Substitutions in a minibinder against a putative restriction endonuclease domain-containing protein

The target is a bacterial putative restriction endonuclease domain-containing protein.

Target sequence: MGLADRYLPYYTVEERNKWQGDWELIEGIPYALASPSLEHQRIVKNLLVEINKYLENCDISECEVIPDVDYYISEDTVVRPDVIVVCGSLKEKITTTPKIIFEVVSPNSVRMDEHIKFELYEREGVKYYCLVYSIEDRKHIKIFHLENGKYRKVFETIDEIFEFSINSYKLLVDFSKIL

Starting minibinder sequence: SMNDVELELLEVFKNADGMFQLHVKDIETGFQLGVFPPIKSDEEFDGLSDEDLKAKAREIVNLIEERYQ

Folding the sequences together gives this model.
Amino acid sequence: MGLADRYLPYYTVEERNKWQGDWELIEGIPYALASPSLEHQRIVKNLLVEINKYLENCDISECEVIPDVDYYISEDTVVRPDVIVVCGSLKEKITTTPKIIFEVVSPNSVRMDEHIKFELYEREGVKYYCLVYSIEDRKHIKIFHLENGKYRKVFETIDEIFEFSINSYKLLVDFSKIL
Amino acid sequence: SMNDVELELLEVFKNADGMFQLHVKDIETGFQLGVFPPIKSDEEFDGLSDEDLKAKAREIVNLIEERYQ
Repeated sequence: MGLADRYLPYYTVEERNKWQGDWELIEGIPYALASPSLEHQRIVKNLLVEINKYLENCDISECEVIPDVDYYISEDTVVRPDVIVVCGSLKEKITTTPKIIFEVVSPNSVRMDEHIKFELYEREGVKYYCLVYSIEDRKHIKIFHLENGKYRKVFETIDEIFEFSINSYKLLVDFSKIL
Repeated sequence: SMNDVELELLEVFKNADGMFQLHVKDIETGFQLGVFPPIKSDEEFDGLSDEDLKAKAREIVNLIEERYQ
């Protein structure tokens, strides 16, 4: 961020943690977390079930799939992704860069998920960013993989199986069970 | 011109330090933002309508959204 951004409102995660309401903070700017729809929560639940089942079946004990947890990026940036896959020794606060982030996209969140968070997660080194569209008549998944510091769309599907490569593991997700 | 963002005022919080936080939604983009306009007292706040509060918020929201245009 450049010198021009010093005139924008700016708050810290320490300040945000004292506020009423649920807020994400991205480079000092507070964004509200909306109450999710039933369809959103079904998609989140399906992701958790399918990914956790695979992690357990393949004895991938160093990774977890977690919904709705704060991901602390810096003193001025904290987000709450819909679903993360994170690996390694975890503390109470998630500060480790997740390997995979899923965001369930609704009409009201398109700009946040496709632009603001897209650039943020790319910069943070999140290896896979998955946009799960729950928009009527256009339900599908887009998967971006970080290659040379930039996201490239590597997959788009409604119902196919995708193989994630995380650390030394393969993680298969059957998207026919997610939408 | 077209610099006035259309906002919905969803909620107002008064935090422990006496600052007023406005939860607003930009109707066009769907962004839901928290802004702290300069409201210096409870007496000032009591004299402001929802439209006054949205007007104070618009300046801040316009700056934020210009960053992401």

The structures and binding effects described here, however plausible, are computed predictions and have not been measured.

Candidate 1 carries K25T, G34M and E65Q. In the starting binder, K25 grazes target N108, G34 in strand 3 forms a backbone hydrogen bond with target P30, and E65 forms a salt bridge with target R111. Were the binder to take on these substitutions, the predicted result would be weaker binding. The variant cannot be placed reliably on the target. Crowding at position 34 or loss of the charge pair could be responsible, and the starting design remains the parent sequence, the base for further substitutions.

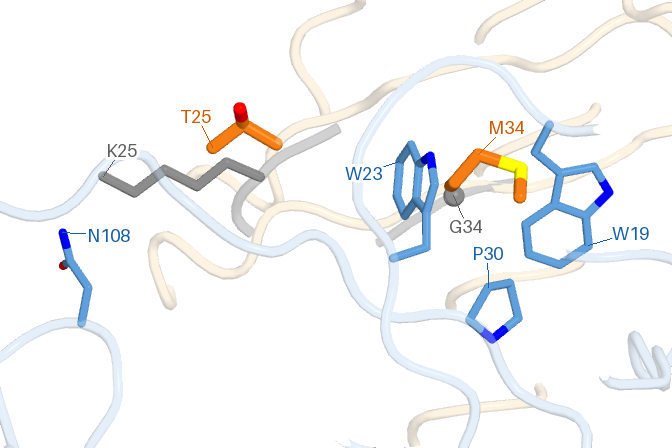
Binder G34M and K25T near target W19, W23, P30 and N108, with old side chains gray, new ones orange and target residues blue. In every panel, a dashed line is a polar contact in that particular model; the description keeps to bonds found in a majority of the models.

Candidate 2 combines N15I in strand 1 with L33E in strand 3. Binder N15 brushes target W19, and binder L33 rests against target Y31. Seemingly, this variant's predicted affinity is lower than that of the parent sequence. No dependable complex emerges. A carboxylate may be a poor partner for the tyrosine ring, although N15I could also contribute.

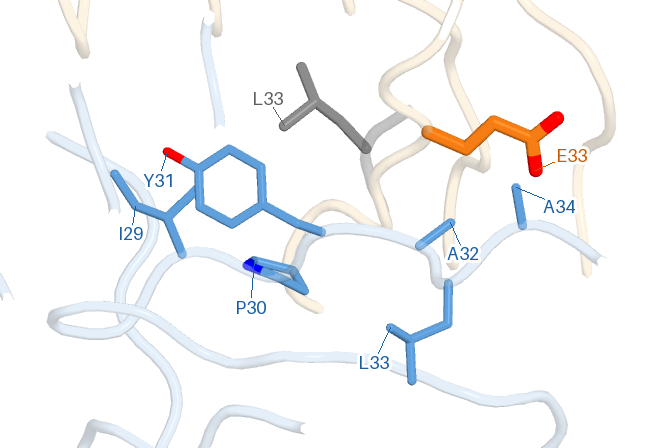
Binder L33E, overlaid on the parent pose, near target P30, Y31 and A32.

Candidate 3 introduces T29I, L33A and R67Q. Binder loop residue T29 contacts target R111, binder L33 contacts target Y31, and R67 in helix 2 lies against target L8 and I29 while pairing with target E27. Carrying these substitutions, the binder forms a modelled interaction weaker than that of the parent sequence. Its placement is uncertain. A smaller nonpolar surface at position 33 and the missing salt bridge are both plausible causes.

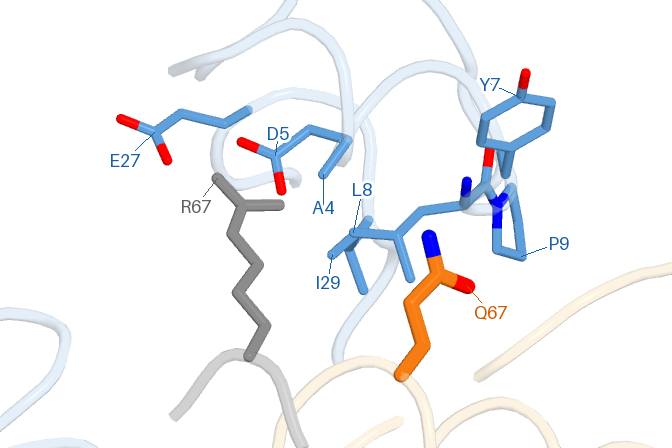
Binder R67Q, overlaid on the parent pose, near target L8, E27 and I29.

Candidate 4 carries H23A, L53K and Y68F. Binder H23 in strand 2 meets target W23 and A32; in helix 2, L53 has no consistent partner and Y68 meets target I116. With these substitutions, the expected result would be a loss of binding strength. No reliable arrangement is found, so the contacts cannot show which change is responsible.

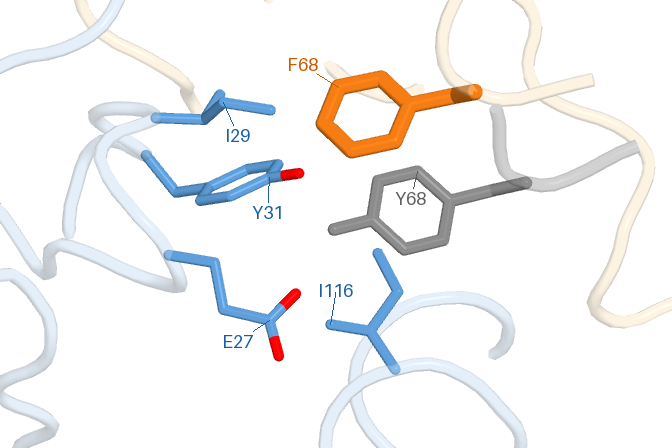
Binder Y68F, overlaid on the parent pose, near target I29, Y31 and I116.

Candidate 5 makes G34S alone, at the binder glycine whose backbone bonds to target P30. Its computed affinity appears lower than that of the parent sequence, and it has no well-defined binding mode. Since the methionine variant also fares poorly, the close approach of the backbones may leave little room for a side chain.

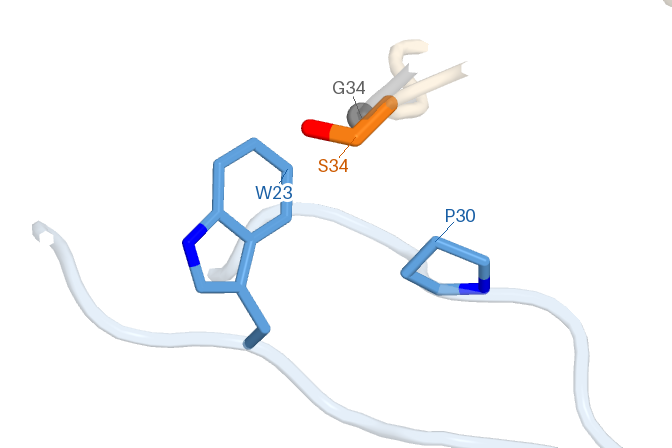
Binder G34S near target W23 and P30.

Candidate 6 makes N15Q, lengthening the strand 1 amide that only brushes target W19. Carrying N15Q, the binder is predicted to interact far more strongly than the parent sequence. Q15 lies against target W19 and Q20 and hydrogen bonds to the backbone of the latter, while binder Q21 gains a hydrogen bond to target W23. The extra methylene probably brings the amide within reach of the target loop. N15Q is carried forward.

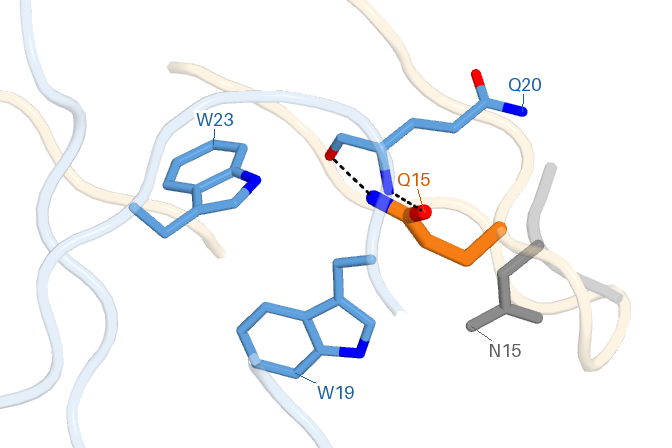
Binder N15Q near target W19, Q20 and W23.

Candidate 7 makes M19R in strand 2, where the methionine has no lasting target contact. Were the binder to adopt it, predicted binding would be essentially unchanged. R19 forms a salt bridge with target E15, but binder Q21 loses its hydrogen bond to target W23. These effects may cancel, or an exposed charge pair may be worth little. The parent sequence is retained.

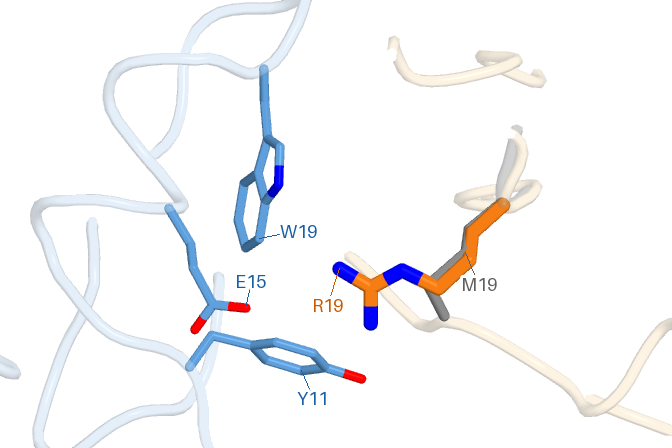
Binder M19R near target Y11, E15 and W19.

Candidate 8 combines F31V, L33Y and L63Q. In strand 3, binder F31 contacts target R111 and I116, and binder L33 contacts target Y31; L63 in helix 2 contacts target R6. Seemingly, the variant's modelled affinity is higher than that of the parent sequence. V31 now meets target Y31 and R111, Y33 and Q63 keep their predecessors' partners, and binder Y68 leaves target I116. A smaller residue beside a new aromatic ring may fit better around target Y31, but no substitution is isolated. All three enter the parent sequence.

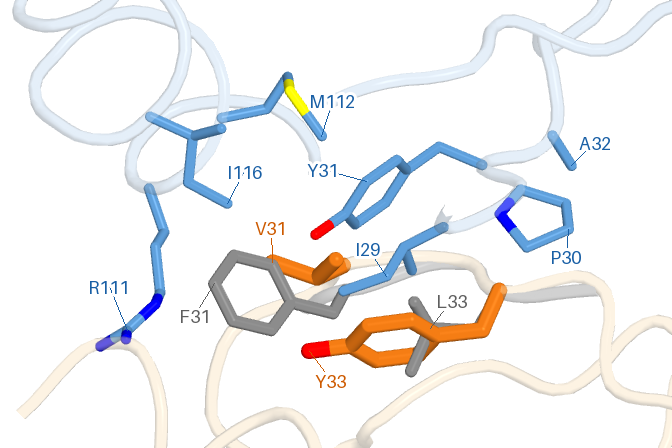
Binder F31V and L33Y near target Y31, R111 and I116.

Candidate 9 carries Q21T and V31S. Binder Q21 in strand 2 lies against target W23 and hydrogen bonds to it, while V31 contacts target Y31 and R111. With this pair, the computed interaction is far weaker than that of the parent sequence. No trustworthy complex results. Threonine may be too short to replace glutamine, and serine gives up the nonpolar surface of valine; either could account for the loss.

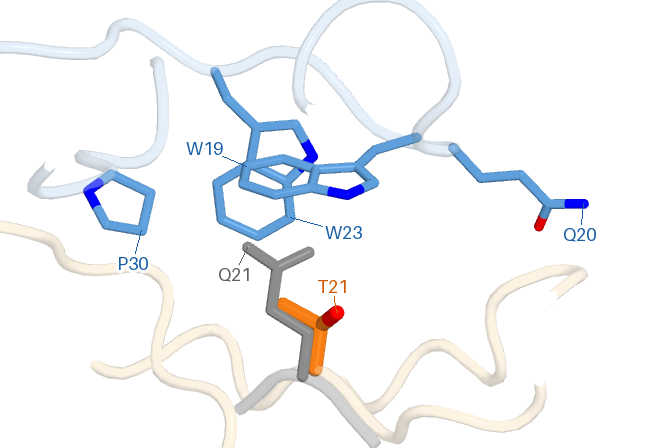
Binder Q21T near target W19, Q20, W23 and P30.

Candidate 10 introduces F13L, V31K and E66M. Binder F13 in strand 1 covers target Q20, G21 and W23, V31 meets target Y31 and R111, and E66 in helix 2 skims target R6. Were the binder to take these on, a large loss of binding would be expected. The bound arrangement is unresolved. Lysine near target R111 may be repelled, and removing the ring at position 13 may add to the cost.

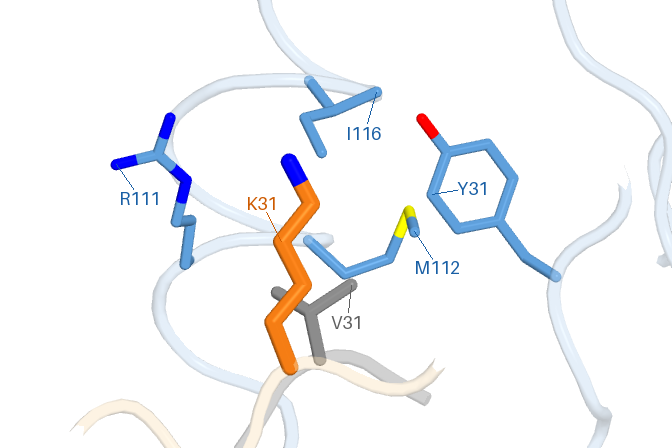
Binder V31K, overlaid on the parent pose, near target Y31, R111, M112 and I116.

Candidate 11 makes Q21E alone, at the binder glutamine that contacts and hydrogen bonds to target W23. Its predicted affinity seems lower than that of the parent sequence. E21 still touches the tryptophan but lacks the hydrogen bond. Candidate 7 loses that bond without a net penalty, so the cost may lie more in placing a charge against an aromatic surface.

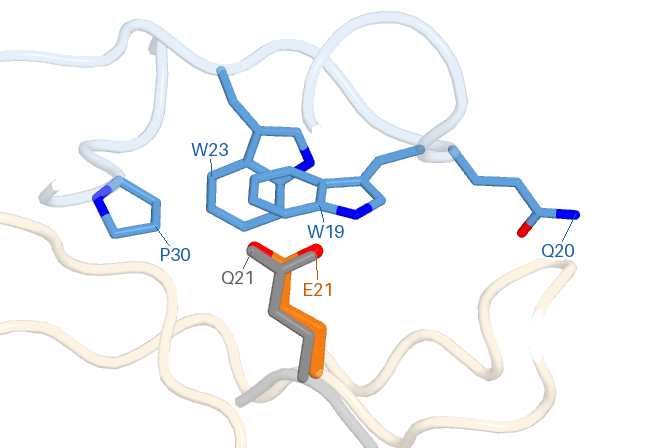
Binder Q21E near target W19, Q20, W23 and P30.

Candidate 12 makes F13R, replacing the binder ring that covers target Q20, G21 and W23. Carrying F13R, the binder forms a weaker modelled interaction than the parent sequence. R13 makes only glancing contact with the same residues. A flexible, charged chain probably cannot reproduce the flat face that phenylalanine offers this patch.

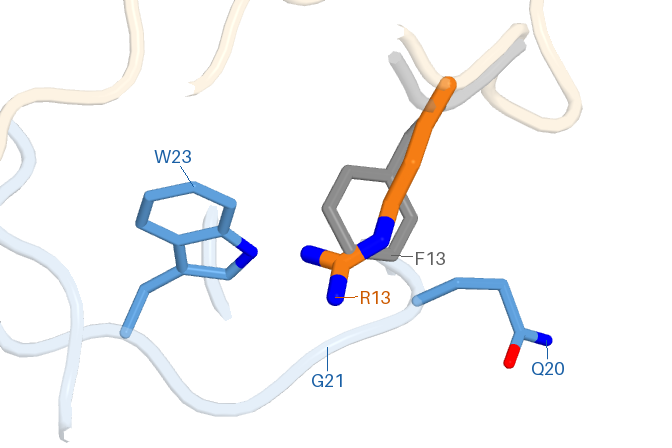
Binder F13R near target Q20, G21 and W23.

Candidate 13 pairs M19R with H23A in strand 2. Binder M19 has no regular partner, and H23 contacts target W23 and A32. Were the binder to take on both, the predicted result would be improved binding. R19 lightly touches target Y11, E15 and W19, A23 retains contact with target W23, and binder Q21 loses its hydrogen bond to that tryptophan. These contacts do not readily explain the gain. M19R alone is neutral in an earlier background, which points tentatively to H23A or to the combination, although H23A also occurs in the poorer candidate 4. Both substitutions are carried forward.

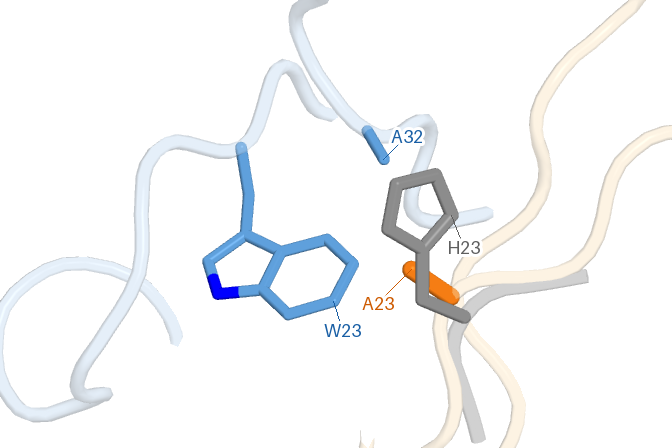
Binder H23A near target W23 and A32.

Candidate 14 carries R67N and Y68I at the end of helix 2. Binder R67 contacts target L8 and forms a salt bridge with target E27, and Y68 now hydrogen bonds to target Y31. Seemingly, the computed affinity is about the same as that of the parent sequence. N67 stays against target L8 and I68 grazes target I29, but both polar interactions disappear, suggesting that they contribute little here. Neither substitution is kept.

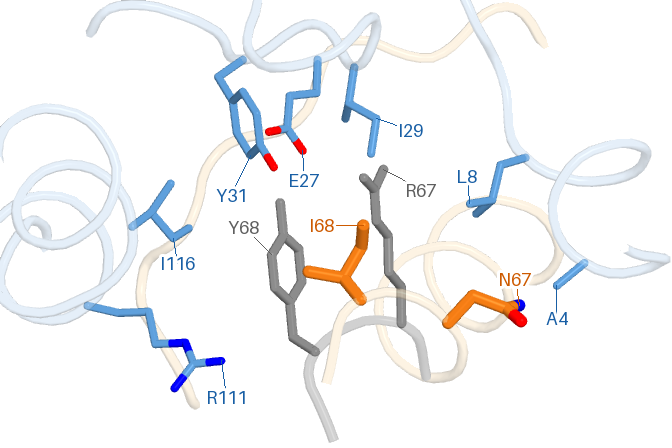
Binder R67N and Y68I near target L8, E27, I29 and Y31.

Candidate 15 combines F13Y and Q63R. Binder F13 lies over target Q20, G21 and W23, while Q63 skims target Y7 and L8. Carrying these substitutions, the binder forms a predicted interaction that roughly matches that of the parent sequence. Y13 preserves the ring's contacts, consistent with a preference for an aromatic residue. R63 rests against target Y7 and hydrogen bonds to its backbone, without evident net benefit. The parent sequence stands.

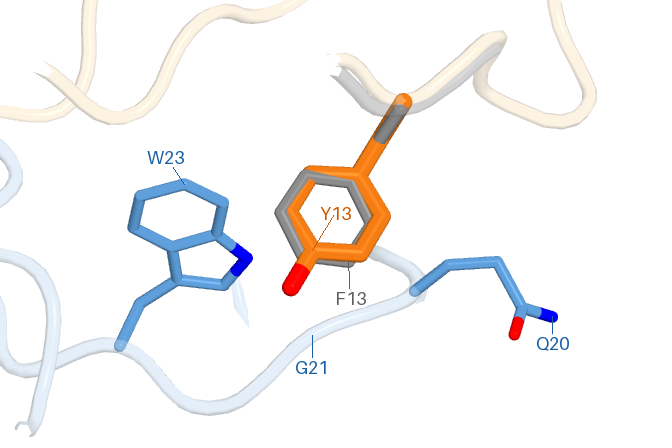
Binder F13Y near target Q20, G21 and W23.

Candidate 16 introduces A23L, F36L and Q63M. Binder A23 contacts target W23, loop residue F36 sits against target Y11 and W19, and Q63 brushes target Y7 and L8. With these changes, the expected result would be weaker binding. L23 additionally reaches target A32, L36 keeps the same partners, M63 lies against target Y7, and binder R19 gains a salt bridge with target E15. The contacts alone do not explain the decline; loss of aromatic packing at position 36 and added bulk at 23 are possibilities.

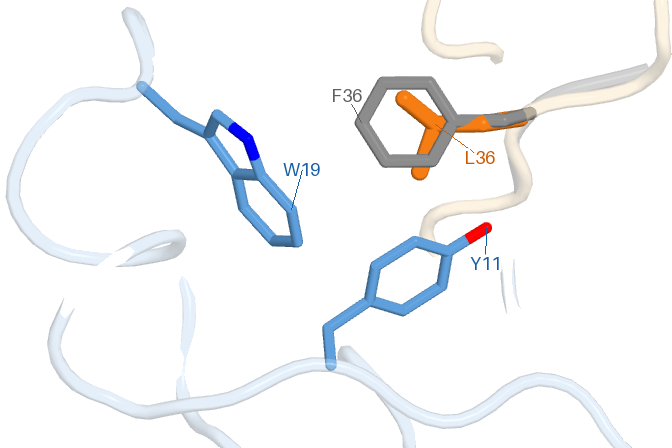
Binder F36L near target Y11 and W19.

Candidate 17 makes Y33I, at the strand 3 tyrosine that lies against target Y31. Its modelled affinity appears far lower than that of the parent sequence. The binder shifts on the target: I33 touches target L3 and A4 as well as Y31, binder N3 and V5 engage target R6, and binder L7 meets target L3. Meanwhile binder I60 and I64 leave target P9, and I64 also leaves target I29. The tyrosine probably helps set the binder's orientation. Leucine supports those helix contacts in the starting design, so the β-branching of isoleucine may matter as well as the missing ring.

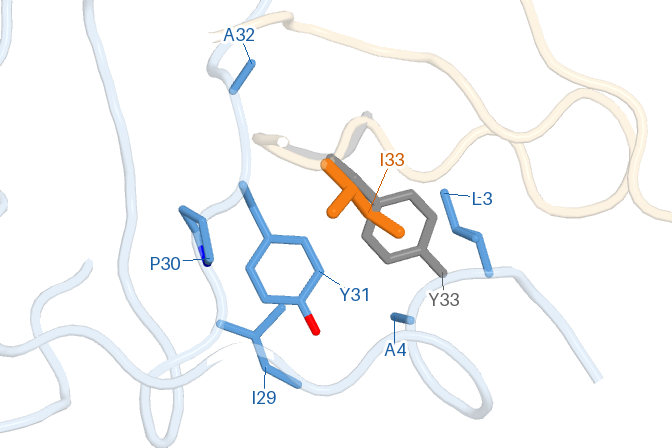
Binder Y33I near target L3, A4, I29 and Y31.

Candidate 18 carries Q15R and Q21M. Binder Q15 contacts target W19 and Q20 and bonds to the latter's backbone, while binder Q21 lies against target W19 and W23. With both substitutions, the predicted interaction is far weaker than that of the parent sequence. The variant has no credible placement. Arginine may fail to reproduce the hydrogen bond geometry of Q15, but a contribution from Q21M cannot be excluded.

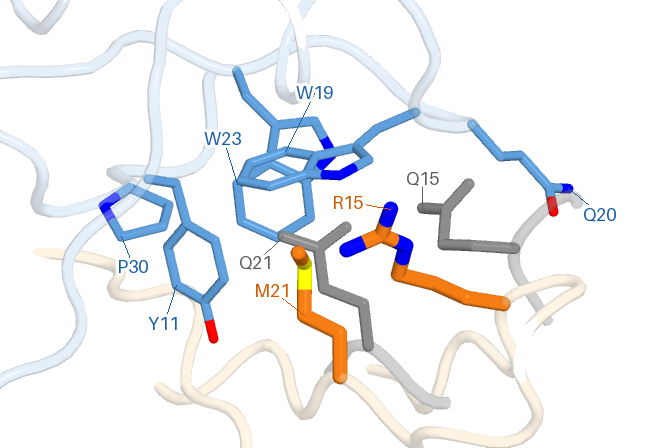
Binder Q15R and Q21M near target W19, Q20 and W23.

The best design overall is candidate 13, which carries N15Q, M19R, H23A, F31V, L33Y and L63Q. Its interface is modelled with confidence, and it is predicted to bind far better than the starting design.

Final sequence: SMNDVELELLEVFKQADGRFQLAVKDIETGVQYGVFPPIKSDEEFDGLSDEDLKAKAREIVNQIEERYQ

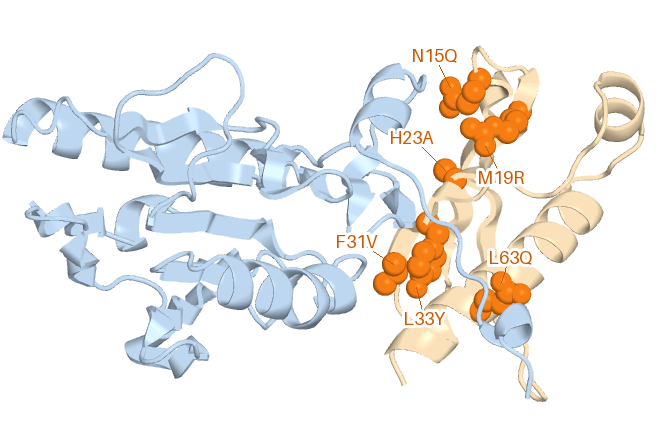
The whole final complex, with the target pale blue, the binder pale orange and the side chains that differ from the start as orange spheres.

The predictions favor a binder that pairs strand 3 with the target backbone, through binder Q32 and G34 opposite target A32 and P30, and covers the neighboring aromatic residues. Around target W19 and W23, they favor glutamine at binder position 15, the clearest individual gain, together with an aromatic ring at 13 and a neutral glutamine at 21. Alanine at 23, accompanied by R19, and phenylalanine at 36 are supported only by combined substitutions. Around target Y31 and R111, the preferred binder pair is valine at 31 and tyrosine at 33. Binder I60 and I64 supply nonpolar contact with the target's P9 and I29 patch, whereas the polar interactions at 63, 67 and 68 appear to matter less.

The predictions disfavor a side chain at binder position 34, arginine at 13, glutamate at 21 and isoleucine at 33. Less certainly, they also disfavor serine or lysine at 31, alanine or glutamate at 33 and arginine at 15. Added peripheral salt bridges and hydrogen bonds bring no evident gain in predicted binding, so a close fit to the target's aromatic surface takes priority.